Scientist: The target is a STAS domain-containing protein from Nocardiaceae: MSVESQGNKVRTTPGAVAEKSVSVAATGAIFTAHDGPDGSLVVAVHGDIDMRSAPMFSDFVCSRVSSKRHVTLNLADVDFFGIAGLTVFDAVRDYTAGIGATWSVVAGRSVSRLLQVADLESVIPTARPSNDQ

The starting minibinder is: MKVLSISILDKNGKTVYLWEKGDSQPVSVKPKGIDDYDVDADTSDIKKSGIYRLILTLEVNGLIEIHDTLVRIEN

All structures, and each change's effect on binding, are computed rather than measured.

What does A41→I + T69→E do, in a binder loop and strand 6?

Colleague: The calculation is about indifferent, so the starting design remains the template, the best so far. Binder I41 gains a backbone hydrogen bond with target N8 and rests against target V10. Binder E69 bonds to the backbone of target T13. These extra contacts bring no clear benefit.

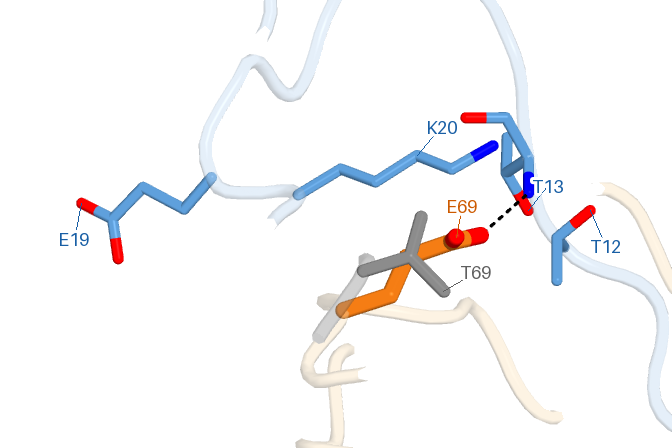
T69→E beside target T12, T13, E19 and K20, with the old side chain gray, the new one orange and target residues blue. Here and below, any dashes link polar atoms that lie close in one sampled model; the text goes by what most predictions agree on, which may be fewer bonds.

Scientist: What about T69→Y alone?

Colleague: It is favored and becomes the template. Threonine lay against target T12 and K20; tyrosine keeps only K20, whose long side chain may suit an aromatic ring. The pose shifts: binder I34's backbone bonds to target K20, while binder V39 loses its backbone bond with target V10.

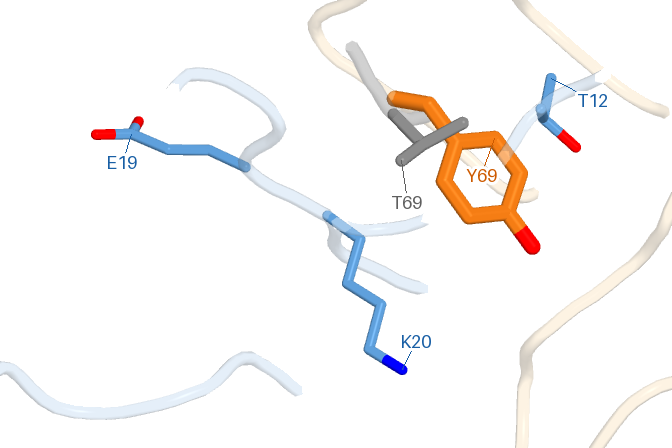
T69→Y near target T12, E19 and K20.

Scientist: And reversing a loop charge with K48→E?

Colleague: That comes out about even, and the template stays. Neither side chain makes lasting contact with the target, which probably explains why the charge matters little.

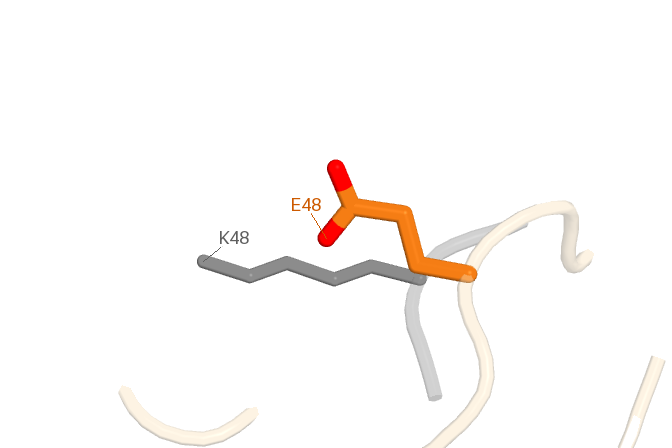
K48→E, with no target residue close enough to draw.

Scientist: How does Y37→F fare, in strand 4?

Colleague: The calculation disfavors it. Binder Y37 hydrogen-bonds to target T12, and the mutant cannot be placed reliably. That bond uses the binder's backbone, so it doesn't explain why removing the ring's hydroxyl hurts.

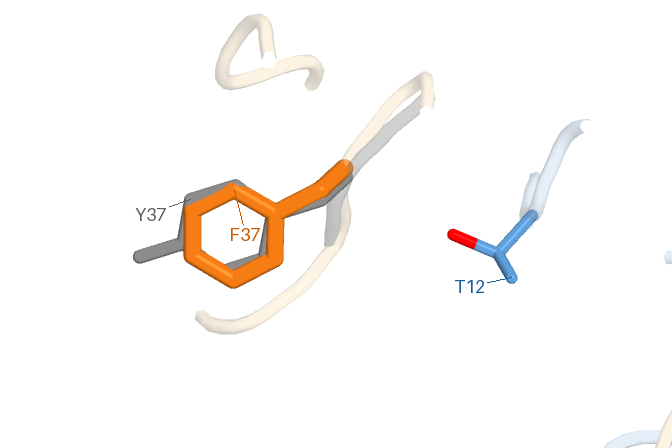
Y37→F beside target T12.

Scientist: What happens with I64→Y, in strand 6?

Colleague: It is strongly disfavored. Binder I64 only grazes target S23, V24 and A25, yet tyrosine leaves no dependable pose. The ring may be too bulky there.

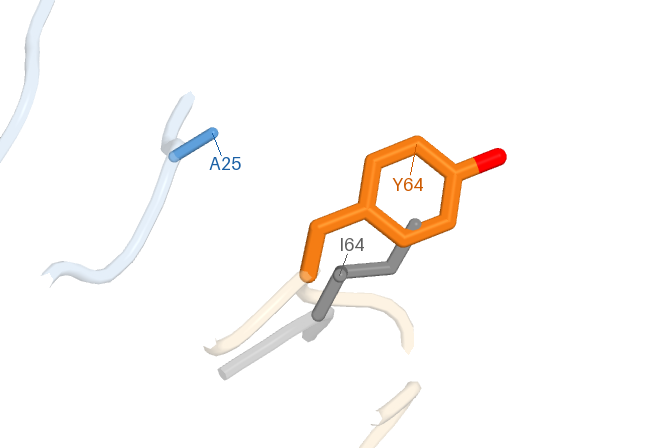
I64→Y beside target A25.

Scientist: And L63→F + I73→L, toward opposite ends of that strand?

Colleague: This pair is heavily disfavored. Binder L63 sits against target V24 and M56, and binder I73 against target M1 and V3. The mutant's placement is uncertain although both stay hydrophobic, suggesting that shape matters at one or both sites.

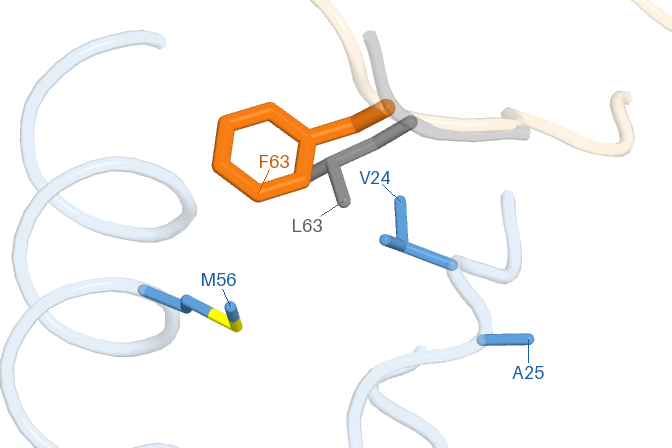
L63→F near target V24, A25 and M56.

Scientist: What of I34→Y + R72→Y, in a loop and strand 6?

Colleague: The calculation strongly disfavors them. Binder I34 touches target R64 and bonds to target K20, whereas binder R72 has no stable partner. That makes crowding at 34 plausible, but the changes aren't separated and the mutant has no trustworthy pose.

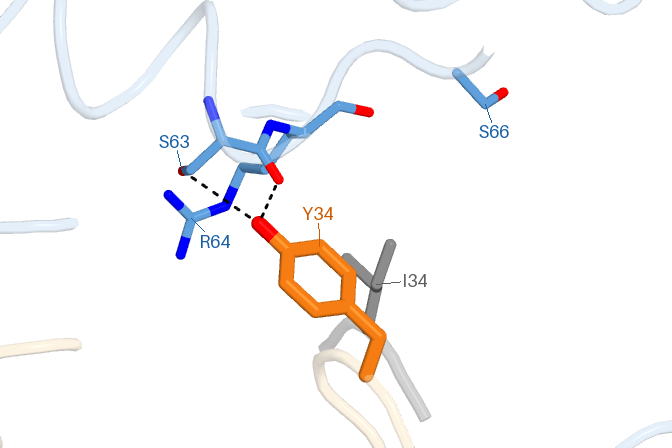
I34→Y near target S63, R64 and S66.

Scientist: How about Y37→S?

Colleague: It is disfavored by a wide margin. Serine could in principle keep the backbone bond to target T12, but no reliable complex emerges. Since phenylalanine also falls short, tyrosine's ring and hydroxyl may both matter.

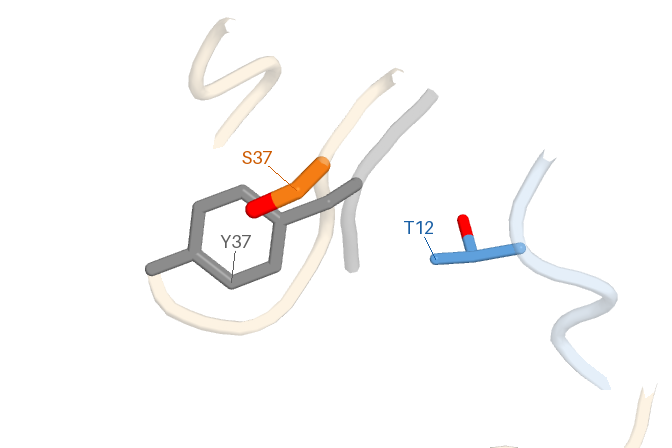
Y37→S beside target T12.

Scientist: And T43→N + R72→L, in a loop and strand 6?

Colleague: The calculation has no real preference, so the template is kept. Binder N43 loses threonine's backbone bond with target N8 but lies against target N8 and V10, perhaps compensating. Binder position 72 still has no steady partner.

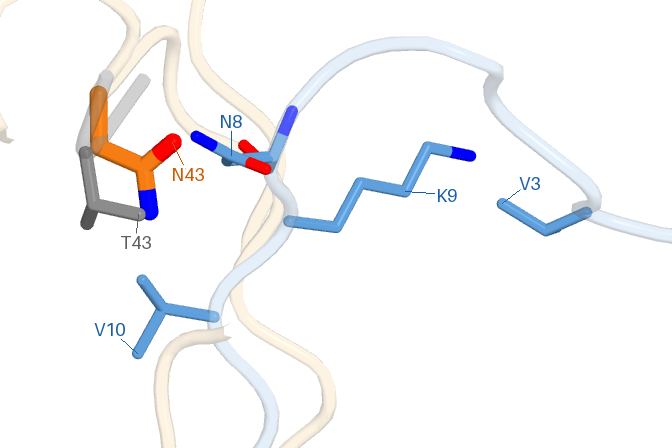
T43→N near target V3, N8, K9 and V10.

Scientist: What does L54→K + E65→P do, in strands 5 and 6?

Colleague: This mutant is disfavored. Binder position 54 loses contact with target T12. Binder position 65 gives up target V24 and a salt bridge with target R64, only skimming target D48 and D50 in a different pose. Proline lacks a backbone NH and may disrupt the strand, though the lysine could also be responsible.

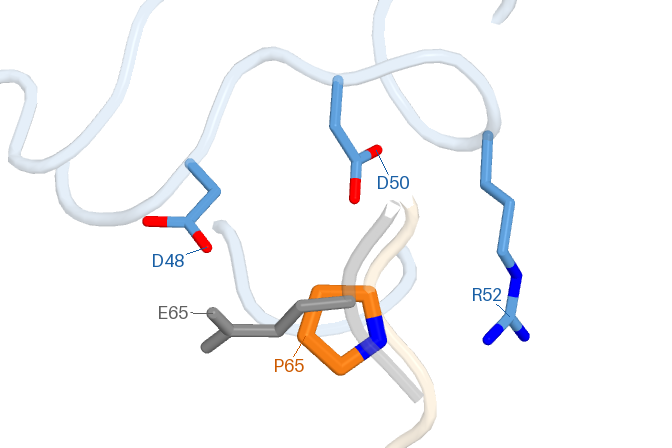
E65→P near target D48, D50 and R52, with the old binder laid onto the new pose.

Scientist: What about D35→H + I64→N?

Colleague: Together they are sharply disfavored. Binder D35, in a loop, touches target V22 and forms a salt bridge with target R64. Histidine removes that negative charge, while asparagine makes binder position 64 polar. Either might explain why the mutant cannot be positioned with confidence.

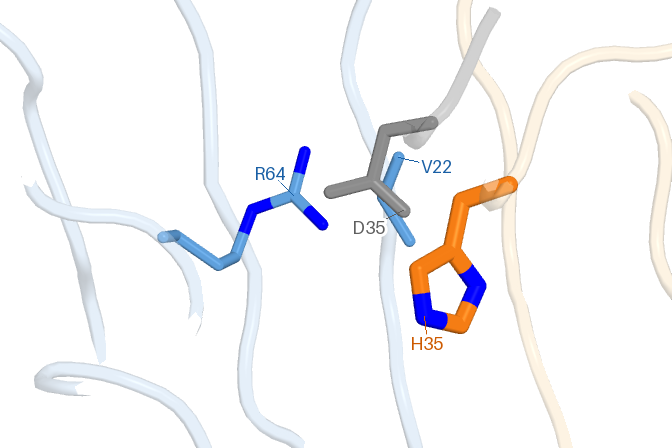
D35→H near target V22 and R64.

Scientist: And K32→M + I64→L, in strands 3 and 6?

Colleague: The calculation favors this mutant, and both changes enter the template. Binder L64 makes a backbone hydrogen bond with target A25, while binder M32 drops lysine's faint contact with target T12 to P14. The pose shifts, and binder D36 gains a salt bridge to target K20. Binder I34 loses its bond to K20, and target R64 loses its packing with binder D35 and its bridge to binder E65. Leucine, branching farther from the backbone, may ease strand pairing, but neither change is isolated.

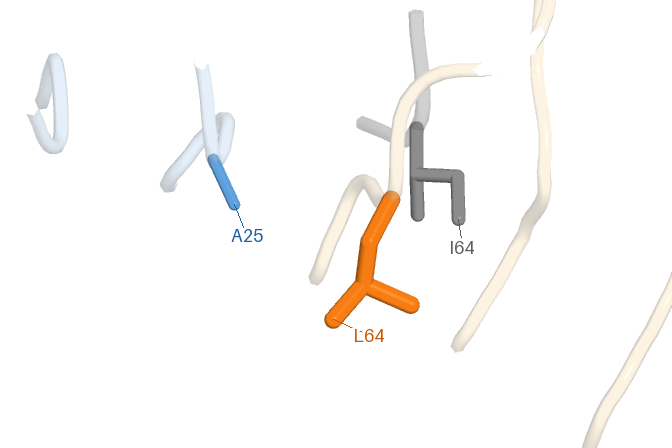
I64→L beside target A25.

Scientist: How does L63→Y do?

Colleague: It is strongly disfavored. Tyrosine keeps target M56 but loses target V24. Elsewhere, binder Y69 and V71 gain target P14 and T12 respectively, and binder I73 leaves target V10. This hydrophobic patch seems to suit leucine better than a ring, consistent with the mutant containing L63→F.

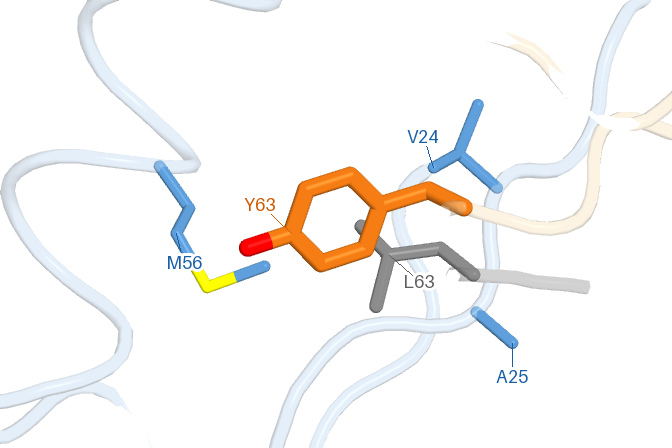
L63→Y near target V24, A25 and M56.

Scientist: What about E74→P, in the binder's terminal loop?

Colleague: The calculation strongly favors it, making it the template. Glutamate just brushed target N8, and proline has no steady contact. The backbone bond with N8 passes from binder T43 to A41, and binder I73 loses target V10. The benefit looks indirect, perhaps from a stiffer tail; the contacts don't explain its size.

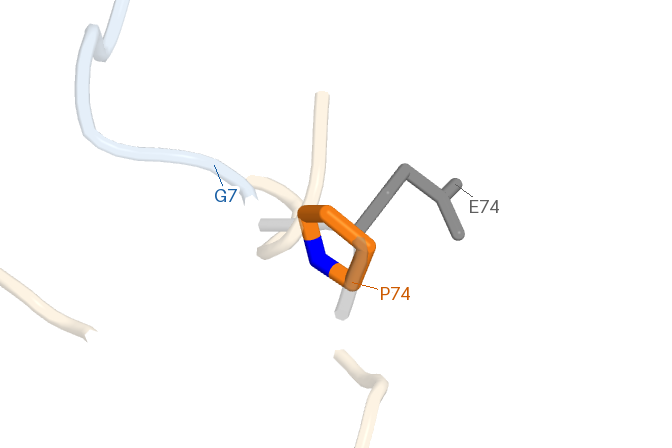
E74→P near target G7.

Scientist: And V39→A, in strand 4?

Colleague: That is disfavored. The backbone bond with target V10, present again in this template, survives. However, binder A41 loses its bond with target N8, and binder V71 parts from target V10. Valine prefers strands more than alanine does and may hold this region in shape.

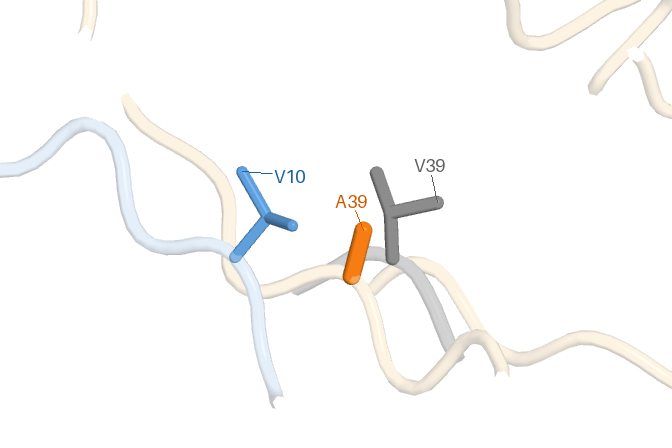
V39→A beside target V10.

Scientist: What comes of D38→L + Y69→D, in strands 4 and 6?

Colleague: They are heavily disfavored. Binder L38 loses aspartate's salt bridge with target R11. Binder D69 bonds to target T13's backbone but loses target V17, and binder L70 unpairs from target E19. Binder D36 switches its bridge from target K20 to R11, and binder M32 and D35 gain contacts. The lost charge at 38, the lost ring at 69, or both could be to blame.

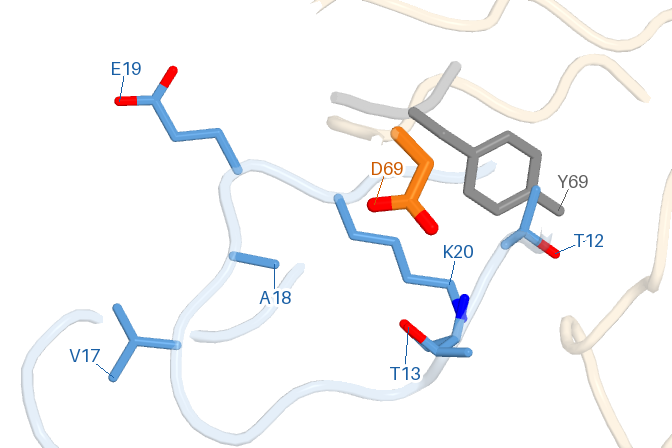
Y69→D near target T12, T13, V17, A18, E19 and K20.

Scientist: And D38→Y + E65→K?

Colleague: The calculation disfavors these greatly. In the template, binder D38 pairs with target R11 and binder E65 lies against target V24; the mutant's pose is unresolved. Removing both acids and adding a lysine may suit this arginine-bearing surface poorly.

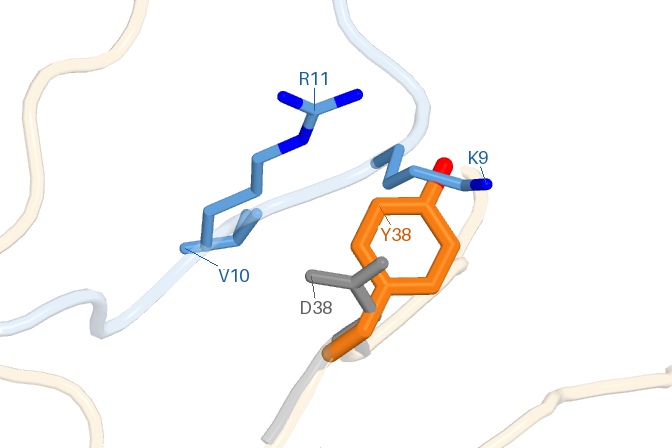
D38→Y near target K9, V10 and R11, with the mutant laid onto the template's pose.

Scientist: What does D36→E do, in strand 4?

Colleague: It is strongly disfavored. Glutamate keeps the salt bridge with target K20 and contact with target P14, but loses target T12 and T13. With charge unchanged, the shorter aspartate apparently fits this target loop better.

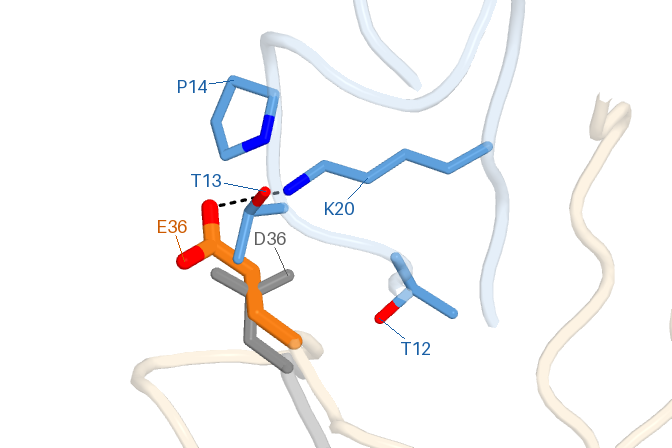
D36→E near target T12, T13, P14 and K20.

Scientist: How about Y37→N + V39→Y, in the same strand?

Colleague: This mutant is disfavored by a large margin. Binder Y37 and V39 pair with the backbones of target T12 and V10, and replacing them leaves no credible placement. Their side chains may support that pairing, though the two effects can't be separated.

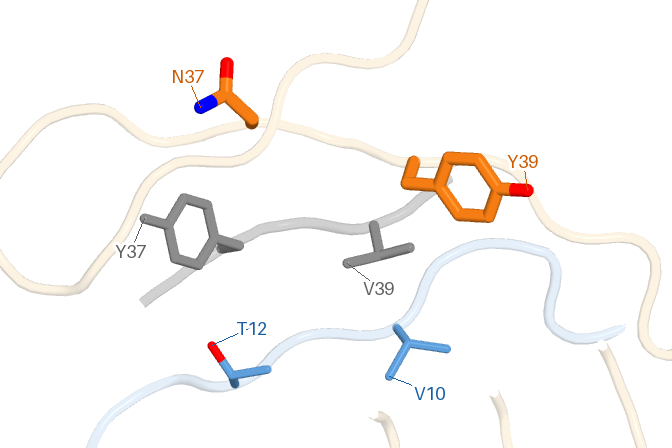
Y37→N + V39→Y near target V10 and T12, with the mutant laid onto the template's pose.

Scientist: Which design comes out best overall?

Colleague: The one carrying K32→M + I64→L + T69→Y + E74→P, which the calculation strongly favors over the start and models with a confident interface: MKVLSISILDKNGKTVYLWEKGDSQPVSVKPMGIDDYDVDADTSDIKKSGIYRLILTLEVNGLLEIHDYLVRIPN

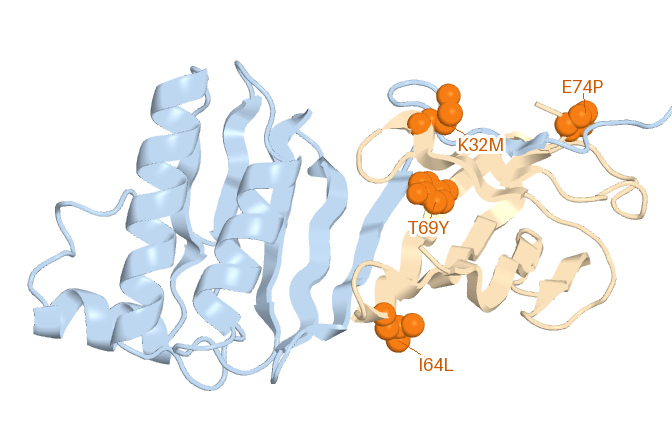
The whole final complex, with the target pale blue, the binder pale orange and side chains that differ from the start as orange spheres.

Scientist: So what does this target want from a binder?

Colleague: The predictions favor backbone pairing along its strands. Binder Y37, V39 and A41 pair with target T12, V10 and N8, while binder L64, I66, D68 and L70 pair with target A25, S23, S21 and E19. Side chains matter even there: tyrosine is preferred at 37 and valine at 39.

Around that pairing, the favored binder sets acids against positive charges, with D35, D36 and D38 facing target R64, K20 and R11; at 36, aspartate clearly beats glutamate. It places L63 against target V24 and M56, and Y69 against target T12, V17 and K20. Proline at 74 improves predicted binding without steady contact.

The predictions argue against tyrosine at binder positions 63 and 64 and, less certainly because those changes came in pairs, against removing interface acids or putting proline at 65. They also give no reason to value an added hydrogen bond in itself.